# Tuning a minibinder against an alpha/beta fold hydrolase

The starting design is a 91-residue minibinder that lays a strand and a helix against an alpha/beta fold hydrolase from a Chthoniobacterales bacterium. None of these binders has been made or tested; structures and outcomes alike are computed.

Target sequence, possibly one domain of the protein: MGRKVLVEQYEPGDRGKHPALILLHGSAGVLFPGLDLRKRARSLAREGYAVFIPHYFDRTGHVMVRPSMVHENLSTWTGTVQDCVTYVSARPNVDAKRIGLTGHSLGGYLALATAARDQRVKVVIEASGAFENYGINGCRRLSFCTAPKTKRFRSRRLNKSKRP

Starting binder: MKLIGFRIKVNGFIAASVLLKLDENGKPDPNAIIRLENEEEIEDIIPAVFKSNPYELLKSKEEIKKFAEELAKDYEEEGDEVEIEEYETEL

This is the structural model for those sequences.
């Protein structure tokens, strides 16, 4: 009897089966800096994706974790994400052959770990997911070039439609 | 798991990797893995991956190379040096 896990759902309004995306929060949980997770989910749903945000910390009773707490919970959280894949694959509006995971930091790691053991995951889009290895508060960031790239993506691309 | 593919470097920094998961026999598995340095880019990548039939488009080394080349164009700005290099790793 594990703890129940809240799964937020953001779905397209039209009928039919949709590709599904599971958005995984990082070690700070869904509060900070994951506030944009819901905005991202709503944007993706408008693009035709069935989007799911599992609160996988619920399984272990955490709100947020320090890097040193990650190692002992990785197996449980990976299993929780995999349970979410099962749930999502059974949704009537989901095309079970098109399930992807995305996340950054801890969420990126869990996306990779789940995909490694679950062939139902067809694609992973992750950012900075390899940080679990140094444990304590010294989590070194891979995104030291993030600001310039974000601007480049939006400044002159022919297919740019992201900014307000 | 063993991953093969390509990574995109911008001014010496790794911006993204486009990888295929290999099974125990070294053959492509249906799992494509796209690793980004900038989380904010995730929303831009999803349509390119899922727009038509992403699993057929990202099932071979040739397909992920083509995807990496298209993705690299999104990083080219104002004198940036963009490189694509073959890459493999194990997770």
């Amino acid at each position: 009897m594990g703890r129940k896990v809240l799964v937020e759902q953001y779905e397209p309004g039209d009928r039919g089966k949709h590709p599904a995306l599971i958005l995984l929060h990082g070690s700070a949980g869904v509060l900070f800096p994951g506030l944009d997770l819901r905005k991202r989910a709503r944007s993706l749903a408008r693009e035709g994706y069935a989007v799911f945000i599992p609160h996988y910390f619920d399984r272990t009773g955490h709100v947020m974790v320090r890097p040193s707490m990650v190692h002992e919970n990785l197996s449980t959280w990976t299993g929780t994400v995999q349970d979410c894949v099962t749930y999502v694959s059974a949704r009537p509006n989901v095309d079970a052959k098109r399930i992807g995971l995305t996340g950054h930091s801890l969420g990126g790691y869990l996306a990779l770990a789940t995909a490694a053991r679950d062939q139902r995951v067809k694609v992973v889009i992750e950012a900075s997911g390899a940080f679990e290895n140094y444990g304590i508060n010294g989590c070194r960031r891979l995104s030291f070039c993030t600001a310039p790239k974000t601007k480049r993506f939006r400044s002159r691309r022919l297919n740019k439609s992201k900014r307000p | 798991m063993k991953l093969i593919g390509f990574r995109i470097k911008v001014n010496g920094f790794i911006a993204a990797s486009v990888l295929l998961k290999l099974d125990e026999n070294g053959k492509p598995d249906p799992n494509a893995i796209i690793r980004l340095e900038n989380e904010e880019e995730i929303e831009d990548i999803i349509p390119a991956v899922f727009k038509s039939n992403p699993y057929e488009l990202l099932k071979s080394k040739e397909e992920i190379k083509k995807f990496a080349e298209e993705l690299a164009k999104d990083y080219e700005e104002e004198g940036d040096e963009v490189e694509i290099e073959e890459y493999e790793t194990e997770l």

The binder's fourth strand pairs its backbone with the target's Lys122, Val124 and Glu126. Alongside, its first helix presents Ile42, Ile45, Ile46, Val49 and Phe50 to a hydrophobic patch that includes the target's Leu21, Leu44, Tyr49, Val123 and Ile125. Its second helix reaches the target's Phe153 and Arg157.

Each candidate is built from, and compared with, the best design so far, called the parent sequence.

## 1. E37T/F50L/Y55V

Here E37T/F50L/Y55V keeps predicted binding about steady. The binder's Leu50 retains the phenylalanine's contacts with target Leu21 and Tyr49. In the binder's loops, Val55 stays against target Arg98 and Lys122 but loses the tyrosine's hydrogen bond to Ile99, while Thr37 picks up target Phe144. Smaller hydrophobic side chains seem tolerable at 50 and 55, but the parent sequence stays.

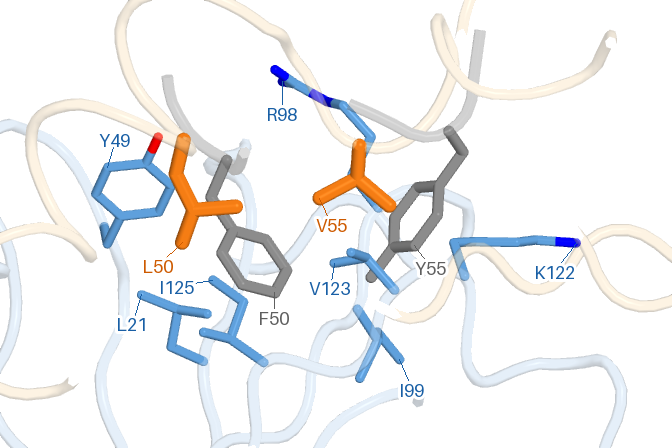
Y55V and F50L, with the old binder overlaid on the new pose, old side chains in gray, new ones in orange, and target residues including Tyr49 and Arg98 in blue. Throughout, dashed lines are the polar contacts of just the one model drawn; only those that persist from model to model count as bonds in the text.

## 2. E39V/I42K/E77D

If E39V/I42K/E77D is made, the binder is expected to bind worse. In its first helix, Val39 trades a hydrogen bond to target His104 for contact with Ala127, and Lys42 loses the isoleucine's hold on target Ile125. Binder loop residue 77 remains peripheral. A charge beside the hydrophobic patch is a plausible cause, though it is not isolated.

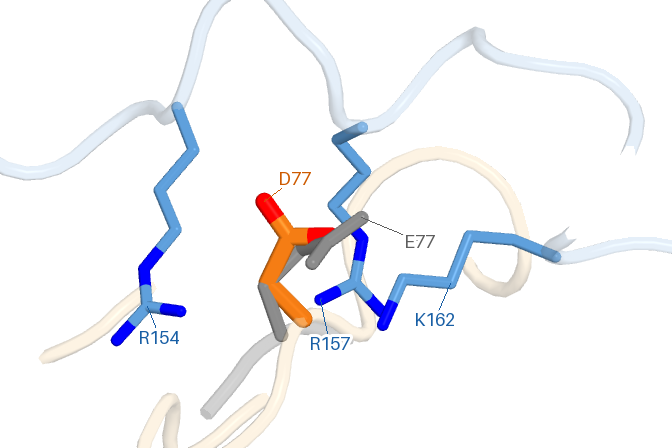
E77D near target Arg154, Arg157 and Lys162, with the old binder overlaid on the new pose.

## 3. N31Q/E37A/E39P

Were the binder to take on N31Q/E37A/E39P, the predicted result would be an improvement in binding. On the pairing strand, Asn31 only grazes the target, whereas Gln31 hydrogen-bonds to the backbone of target Ala115, Asp118 and Val121. Its extra methylene probably brings the amide within reach. The binder's Pro39 rests on target His104 and Ala127 and may also help, while its Ala37 makes little contact. All three are carried forward.

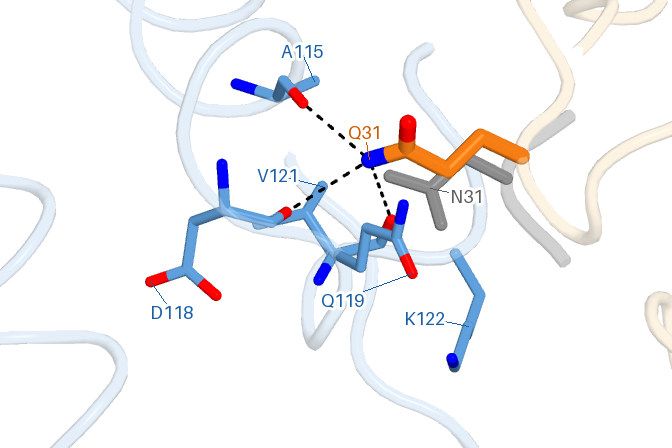
N31Q beside target Ala115, Asp118 and Val121.

## 4. A32V/P47K/P54V

Relative to the parent sequence, A32V/P47K/P54V makes the modelled interaction stronger. The binder's Pro47 scarcely meets the target, but Lys47 hydrogen-bonds to target Ser43 and lies against Glu47. Removing a proline may also steady the first helix. The binder's Val32 keeps the same backbone pairing, and its loop residue Val54 has less contact with target Val123 than proline does. Position 47 offers the clearest explanation, but the three arrive together and all are kept.

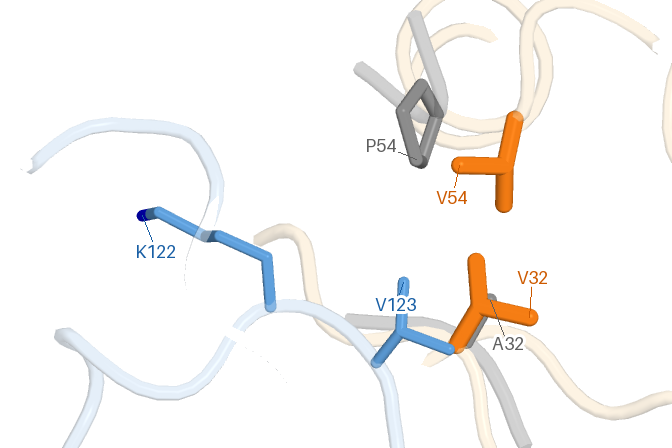
A32V and P54V with target Lys122 and Val123.

## 5. M1I/E43L

The M1I/E43L variant's predicted grip on the target is looser than before. In the first helix, the binder's Glu43 lies against target Arg40 and hydrogen-bonds to Ser43; leucine gives up both for target Leu44. On the first strand, the binder's Ile1 keeps target Ala116 but loses Ala115. The lost polar contacts may matter more than the new hydrophobic one.

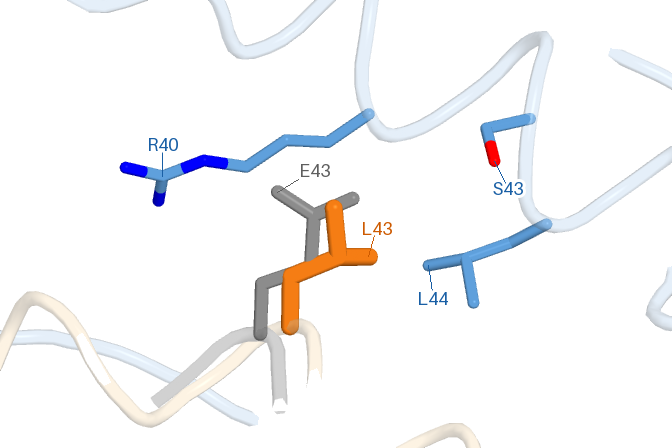
E43L among target Arg40, Ser43 and Leu44.

## 6. Q31D/K73R

Here Q31D/K73R lowers predicted binding. The binder's Asp31 touches target Lys122 but loses the glutamine's hydrogen bonds to the target backbone. Aspartate is shorter and cannot donate a hydrogen bond to a carbonyl. Binder position 73, in the second helix, has no lasting contact either way, so Q31D is the likelier cause.

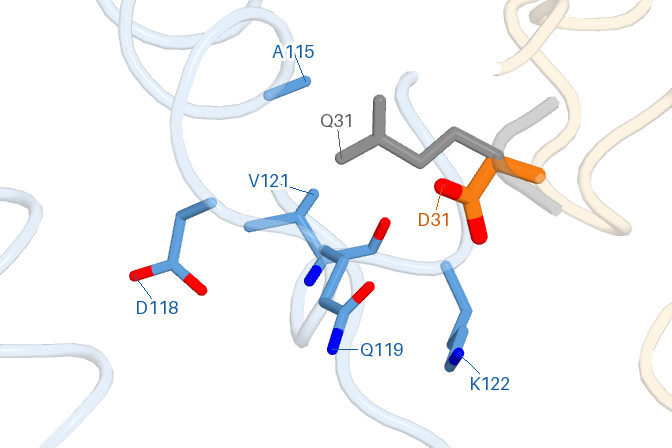
Q31D with target Ala115, Asp118, Val121 and Lys122.

## 7. D29V/E69A/D74Q

If D29V/E69A/D74Q is made, the binder is predicted to bind about equally well. In its second helix, Gln74 loses a salt bridge to target Arg157 and contacts with Phe153 and Lys160, while position 69 stays off the interface. The binder's loop residue Val29 leans on target Gln119 instead of hydrogen-bonding to it. These polar contacts appear dispensable, and the parent sequence is unchanged.

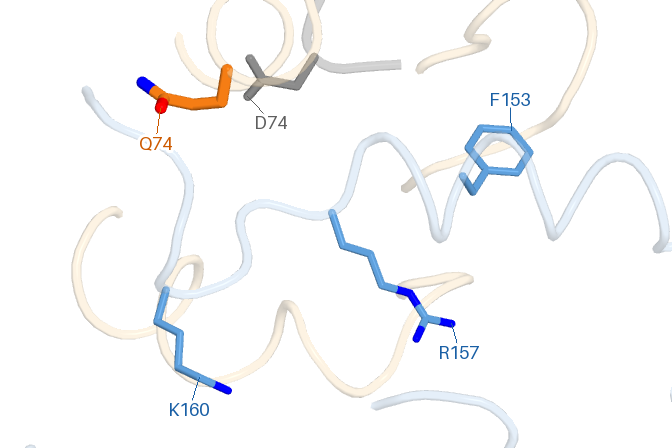
D74Q with target Phe153, Arg157 and Lys160.

## 8. I34A/Y55W/E77L

Were the binder to take on I34A/Y55W/E77L, the computed result would be weaker binding. Its Ala34 still pairs with the target strand and touches Ile125 there, its Trp55 adds target Ile99 and Val123, and its Leu77 remains marginal. The contacts do not explain the decline, although alanine may cover the hydrophobic patch less fully than isoleucine.

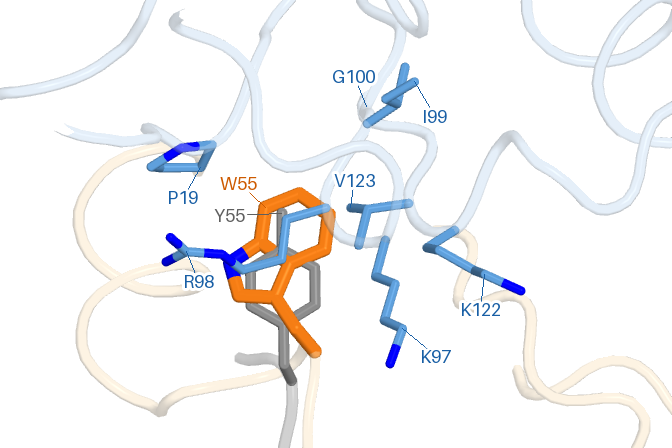
Y55W with target Arg98, Ile99, Lys122 and Val123.

## 9. L36A/Y55A/E69D

Relative to the parent sequence, L36A/Y55A/E69D makes the predicted interaction neither clearly stronger nor weaker. The binder's Ala36 preserves backbone pairing with target Glu126, and its Asp69 stays out of contact. Its Ala55 lets go of target Arg98 and Lys122, which suggests that the tyrosine ring is not essential. None of these substitutions is kept.

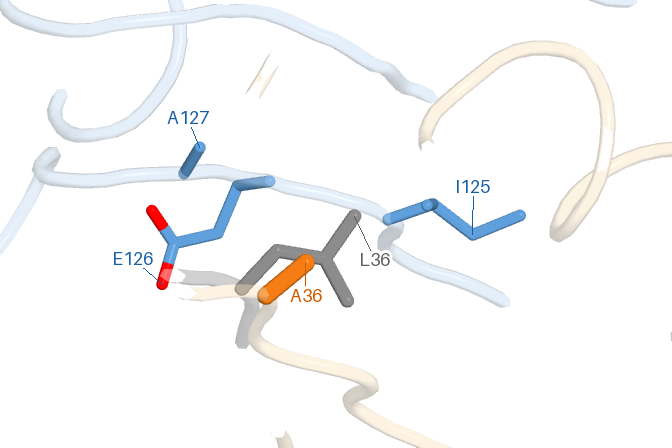
L36A beside target Ile125, Glu126 and Ala127.

## 10. L36Y/E41R

The L36Y/E41R variant's modelled grip is far looser than before. The binder's Tyr36 adds contacts along the target from Ile125 to Ser128, yet the binder shifts and its Pro39 leaves target Ala127. In the first helix, Arg41 loses the glutamate's contact with target Phe153. The bulky ring may disturb the fit, or arginine may be unwelcome near the target's basic C-terminal stretch.

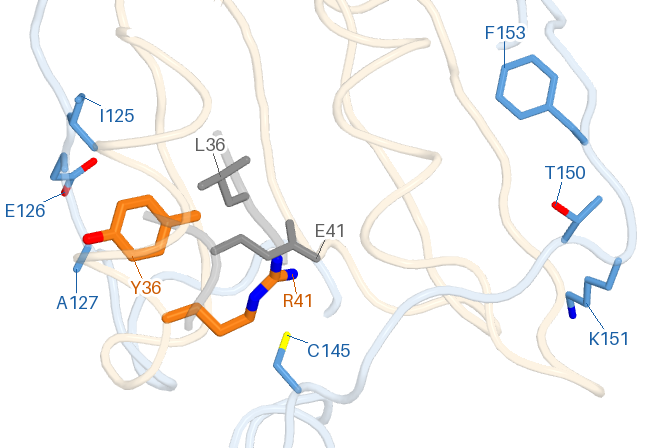
L36Y and E41R with target Ile125, Glu126, Ala127 and Phe153.

## 11. F13W/Q31Y/D44Y

Here F13W/Q31Y/D44Y sharply lowers predicted binding. The binder's Tyr31 keeps the hydrogen bond to target Ala115 but loses those to Asp118 and Val121. Its Trp13, on the third strand, pulls back from target Cys145 and Thr146. In the first helix, Tyr44 largely gives up the aspartate's contacts with target Phe153, Arg154 and Arg157. Rings seem poor replacements for the amide and the acid, though the blame cannot be divided.

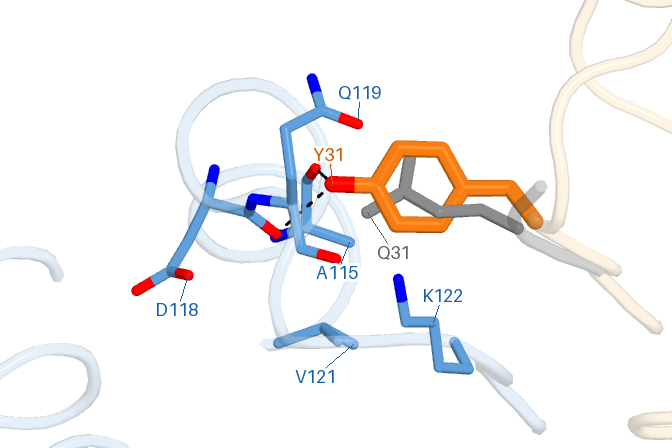
Q31Y among target Ala115, Asp118, Val121 and Lys122.

## 12. F13E/K21R

If F13E/K21R is made, the binder is expected to bind better. On its third strand, Lys21 only brushes target Gln119, but Arg21 hydrogen-bonds to the backbone of target Ala115 and Ala116. Arginine's broad guanidinium group is well suited to bridging neighbouring carbonyls. The binder's Glu13 drops the contacts with target Cys145 and Thr146, so the arginine is the more apparent, though unproven, source of the gain. Both join the parent sequence.

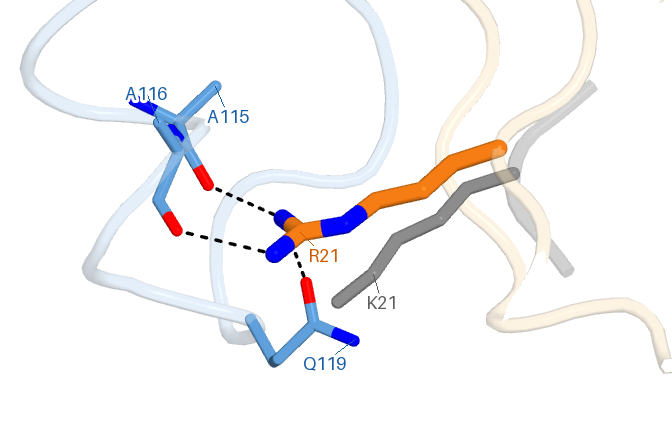
K21R with target Ala115, Ala116 and Gln119.

## 13. V32Q/I42V/K47R

Were the binder to take on V32Q/I42V/K47R, the predicted result would be reduced binding. Its Arg47 gains a salt bridge to target Glu47 but leaves Leu44, and its shorter Val42 hardly reaches target Arg40. The binder's Gln32 keeps the backbone pairing, although glutamine favors strands less than valine does. The salt bridge apparently fails to offset poorer packing or a less stable strand.

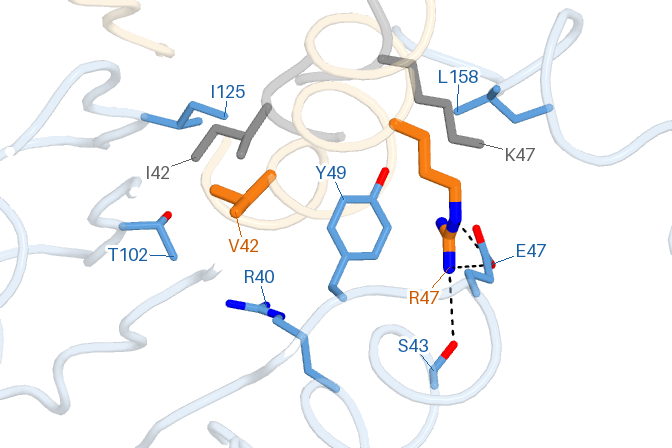
K47R and I42V with target Arg40, Ser43, Glu47 and Ile125.

## 14. P30G/V54L

Relative to the parent sequence, P30G/V54L leaves the computed interaction about as strong. Both sites lie in binder loops. Leu54 reaches target Arg98 as the neighbouring binder residue Tyr55 releases target Arg98 and Lys122, and the binder's Gly30 stays at the fringe. Gains and losses may cancel, and neither substitution is retained.

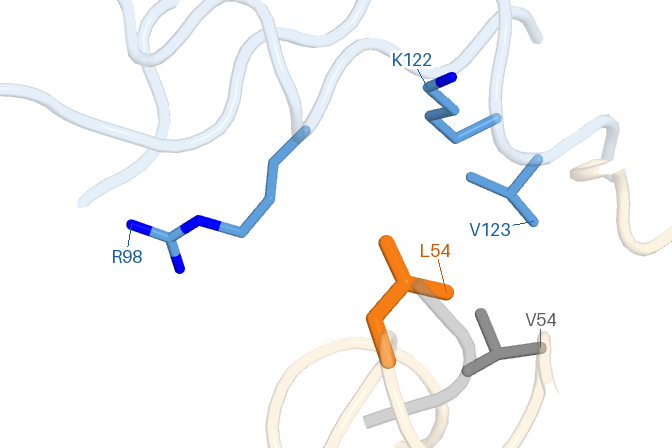
V54L near target Arg98, Lys122 and Val123.

## 15. I14V/P30G

The I14V/P30G variant's predicted grip is about as tight as before. Binder position 14, on the third strand, makes no persistent contact with either side chain, and position 30 only skims target Lys122. Trimming residues with so little part in the interface seems to change little, so the parent sequence stands.

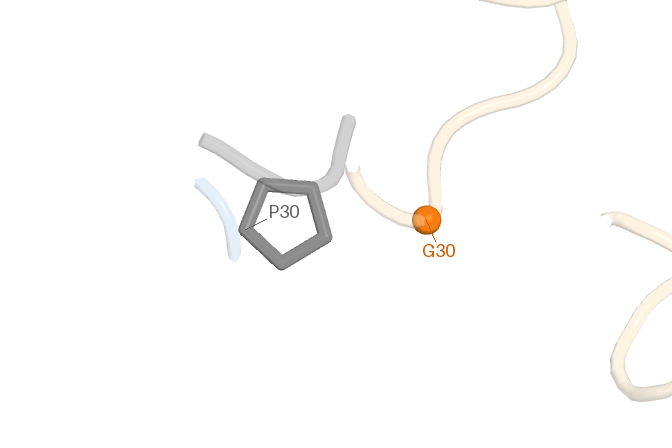
P30G, with no target residue close enough to draw.

## 16. R21W/F50R/Y55E

Here R21W/F50R/Y55E lowers modelled binding. The binder's Trp21 lies against target Leu112, Ala115 and Ala116 without the arginine's hydrogen bonds. Its Arg50 still touches target Pro19 and Tyr49 and bonds to the backbone of Glu47, but brings a positive charge close to target Arg98. Its Glu55 loses contact altogether. Missing hydrogen bonds and charge repulsion could both contribute.

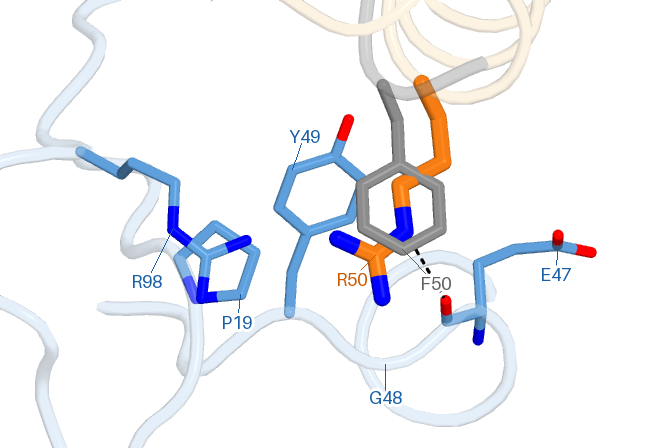
F50R with target Pro19, Glu47, Tyr49 and Arg98.

## 17. R21W/P30W

If R21W/P30W is made, the binder is predicted to bind worse. Its Trp21 again touches target Ala115 and Ala116 without hydrogen-bonding to them, while its Trp30, like the proline, only grazes target Lys122. Both candidates carrying R21W decline, which supports the inference that the arginine's hydrogen bonds matter.

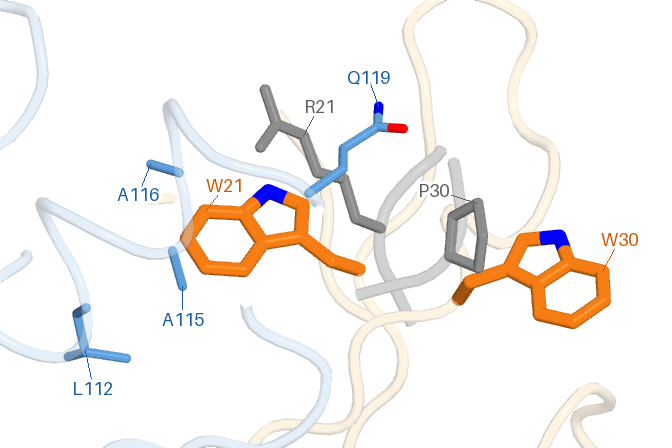
R21W and P30W with target Leu112, Ala115, Ala116 and Gln119.

## What this target wants from a binder

The best design is candidate 12, which carries F13E/K21R/N31Q/A32V/E37A/E39P/P47K/P54V. It is predicted to bind far better than the starting design, and its interface is modelled with confidence.

Final binder: MKLIGFRIKVNGEIAASVLLRLDENGKPDPQVIIRLANPEEIEDIIKAVFKSNVYELLKSKEEIKKFAEELAKDYEEEGDEVEIEEYETEL

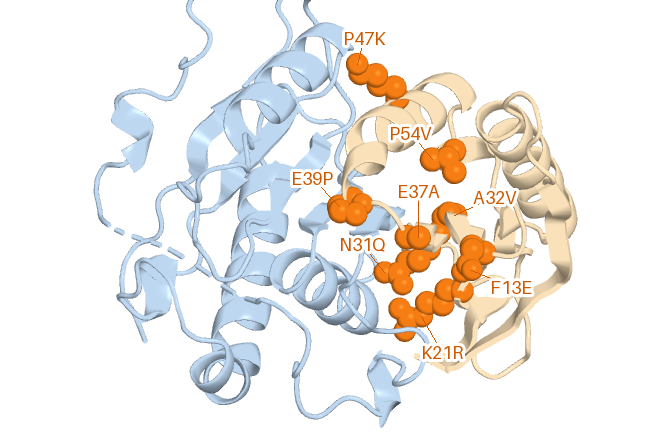
The final complex, with the target pale blue, the binder pale orange and side chains that differ from the start as orange spheres.

The predictions favor a binder whose residues 32, 34 and 36 pair through their backbones with the target's Lys122, Val124 and Glu126. Valine, isoleucine and leucine serve there, and alanine appears acceptable at 36. Hydrophobic side chains at binder positions 45, 46, 49 and 50 cover the patch around target Tyr49 and Ile125, with Pro39 and Ile42 extending the binder's helical face.

Around that core, the predictions favor long polar side chains. The binder's Gln31 and Arg21 hydrogen-bond to the target backbone between Ala115 and Val121, while its Glu43 and Lys47 meet the target helix at Ser43. The binder's Tyr55 and Asp74 seem less important than their contacts suggest.

Because substitutions come in groups, the cautions are inferences too. The predictions favor avoiding tryptophan at binder position 21, aspartate or tyrosine at 31, alanine at 34, lysine or valine at 42, leucine at 43, and a positive charge at 50 beside target Arg98. The steepest predicted losses come with new bulky rings on the pairing strand, at 31 or 36, combined with the removal of an acidic side chain at 44 or 41, respectively.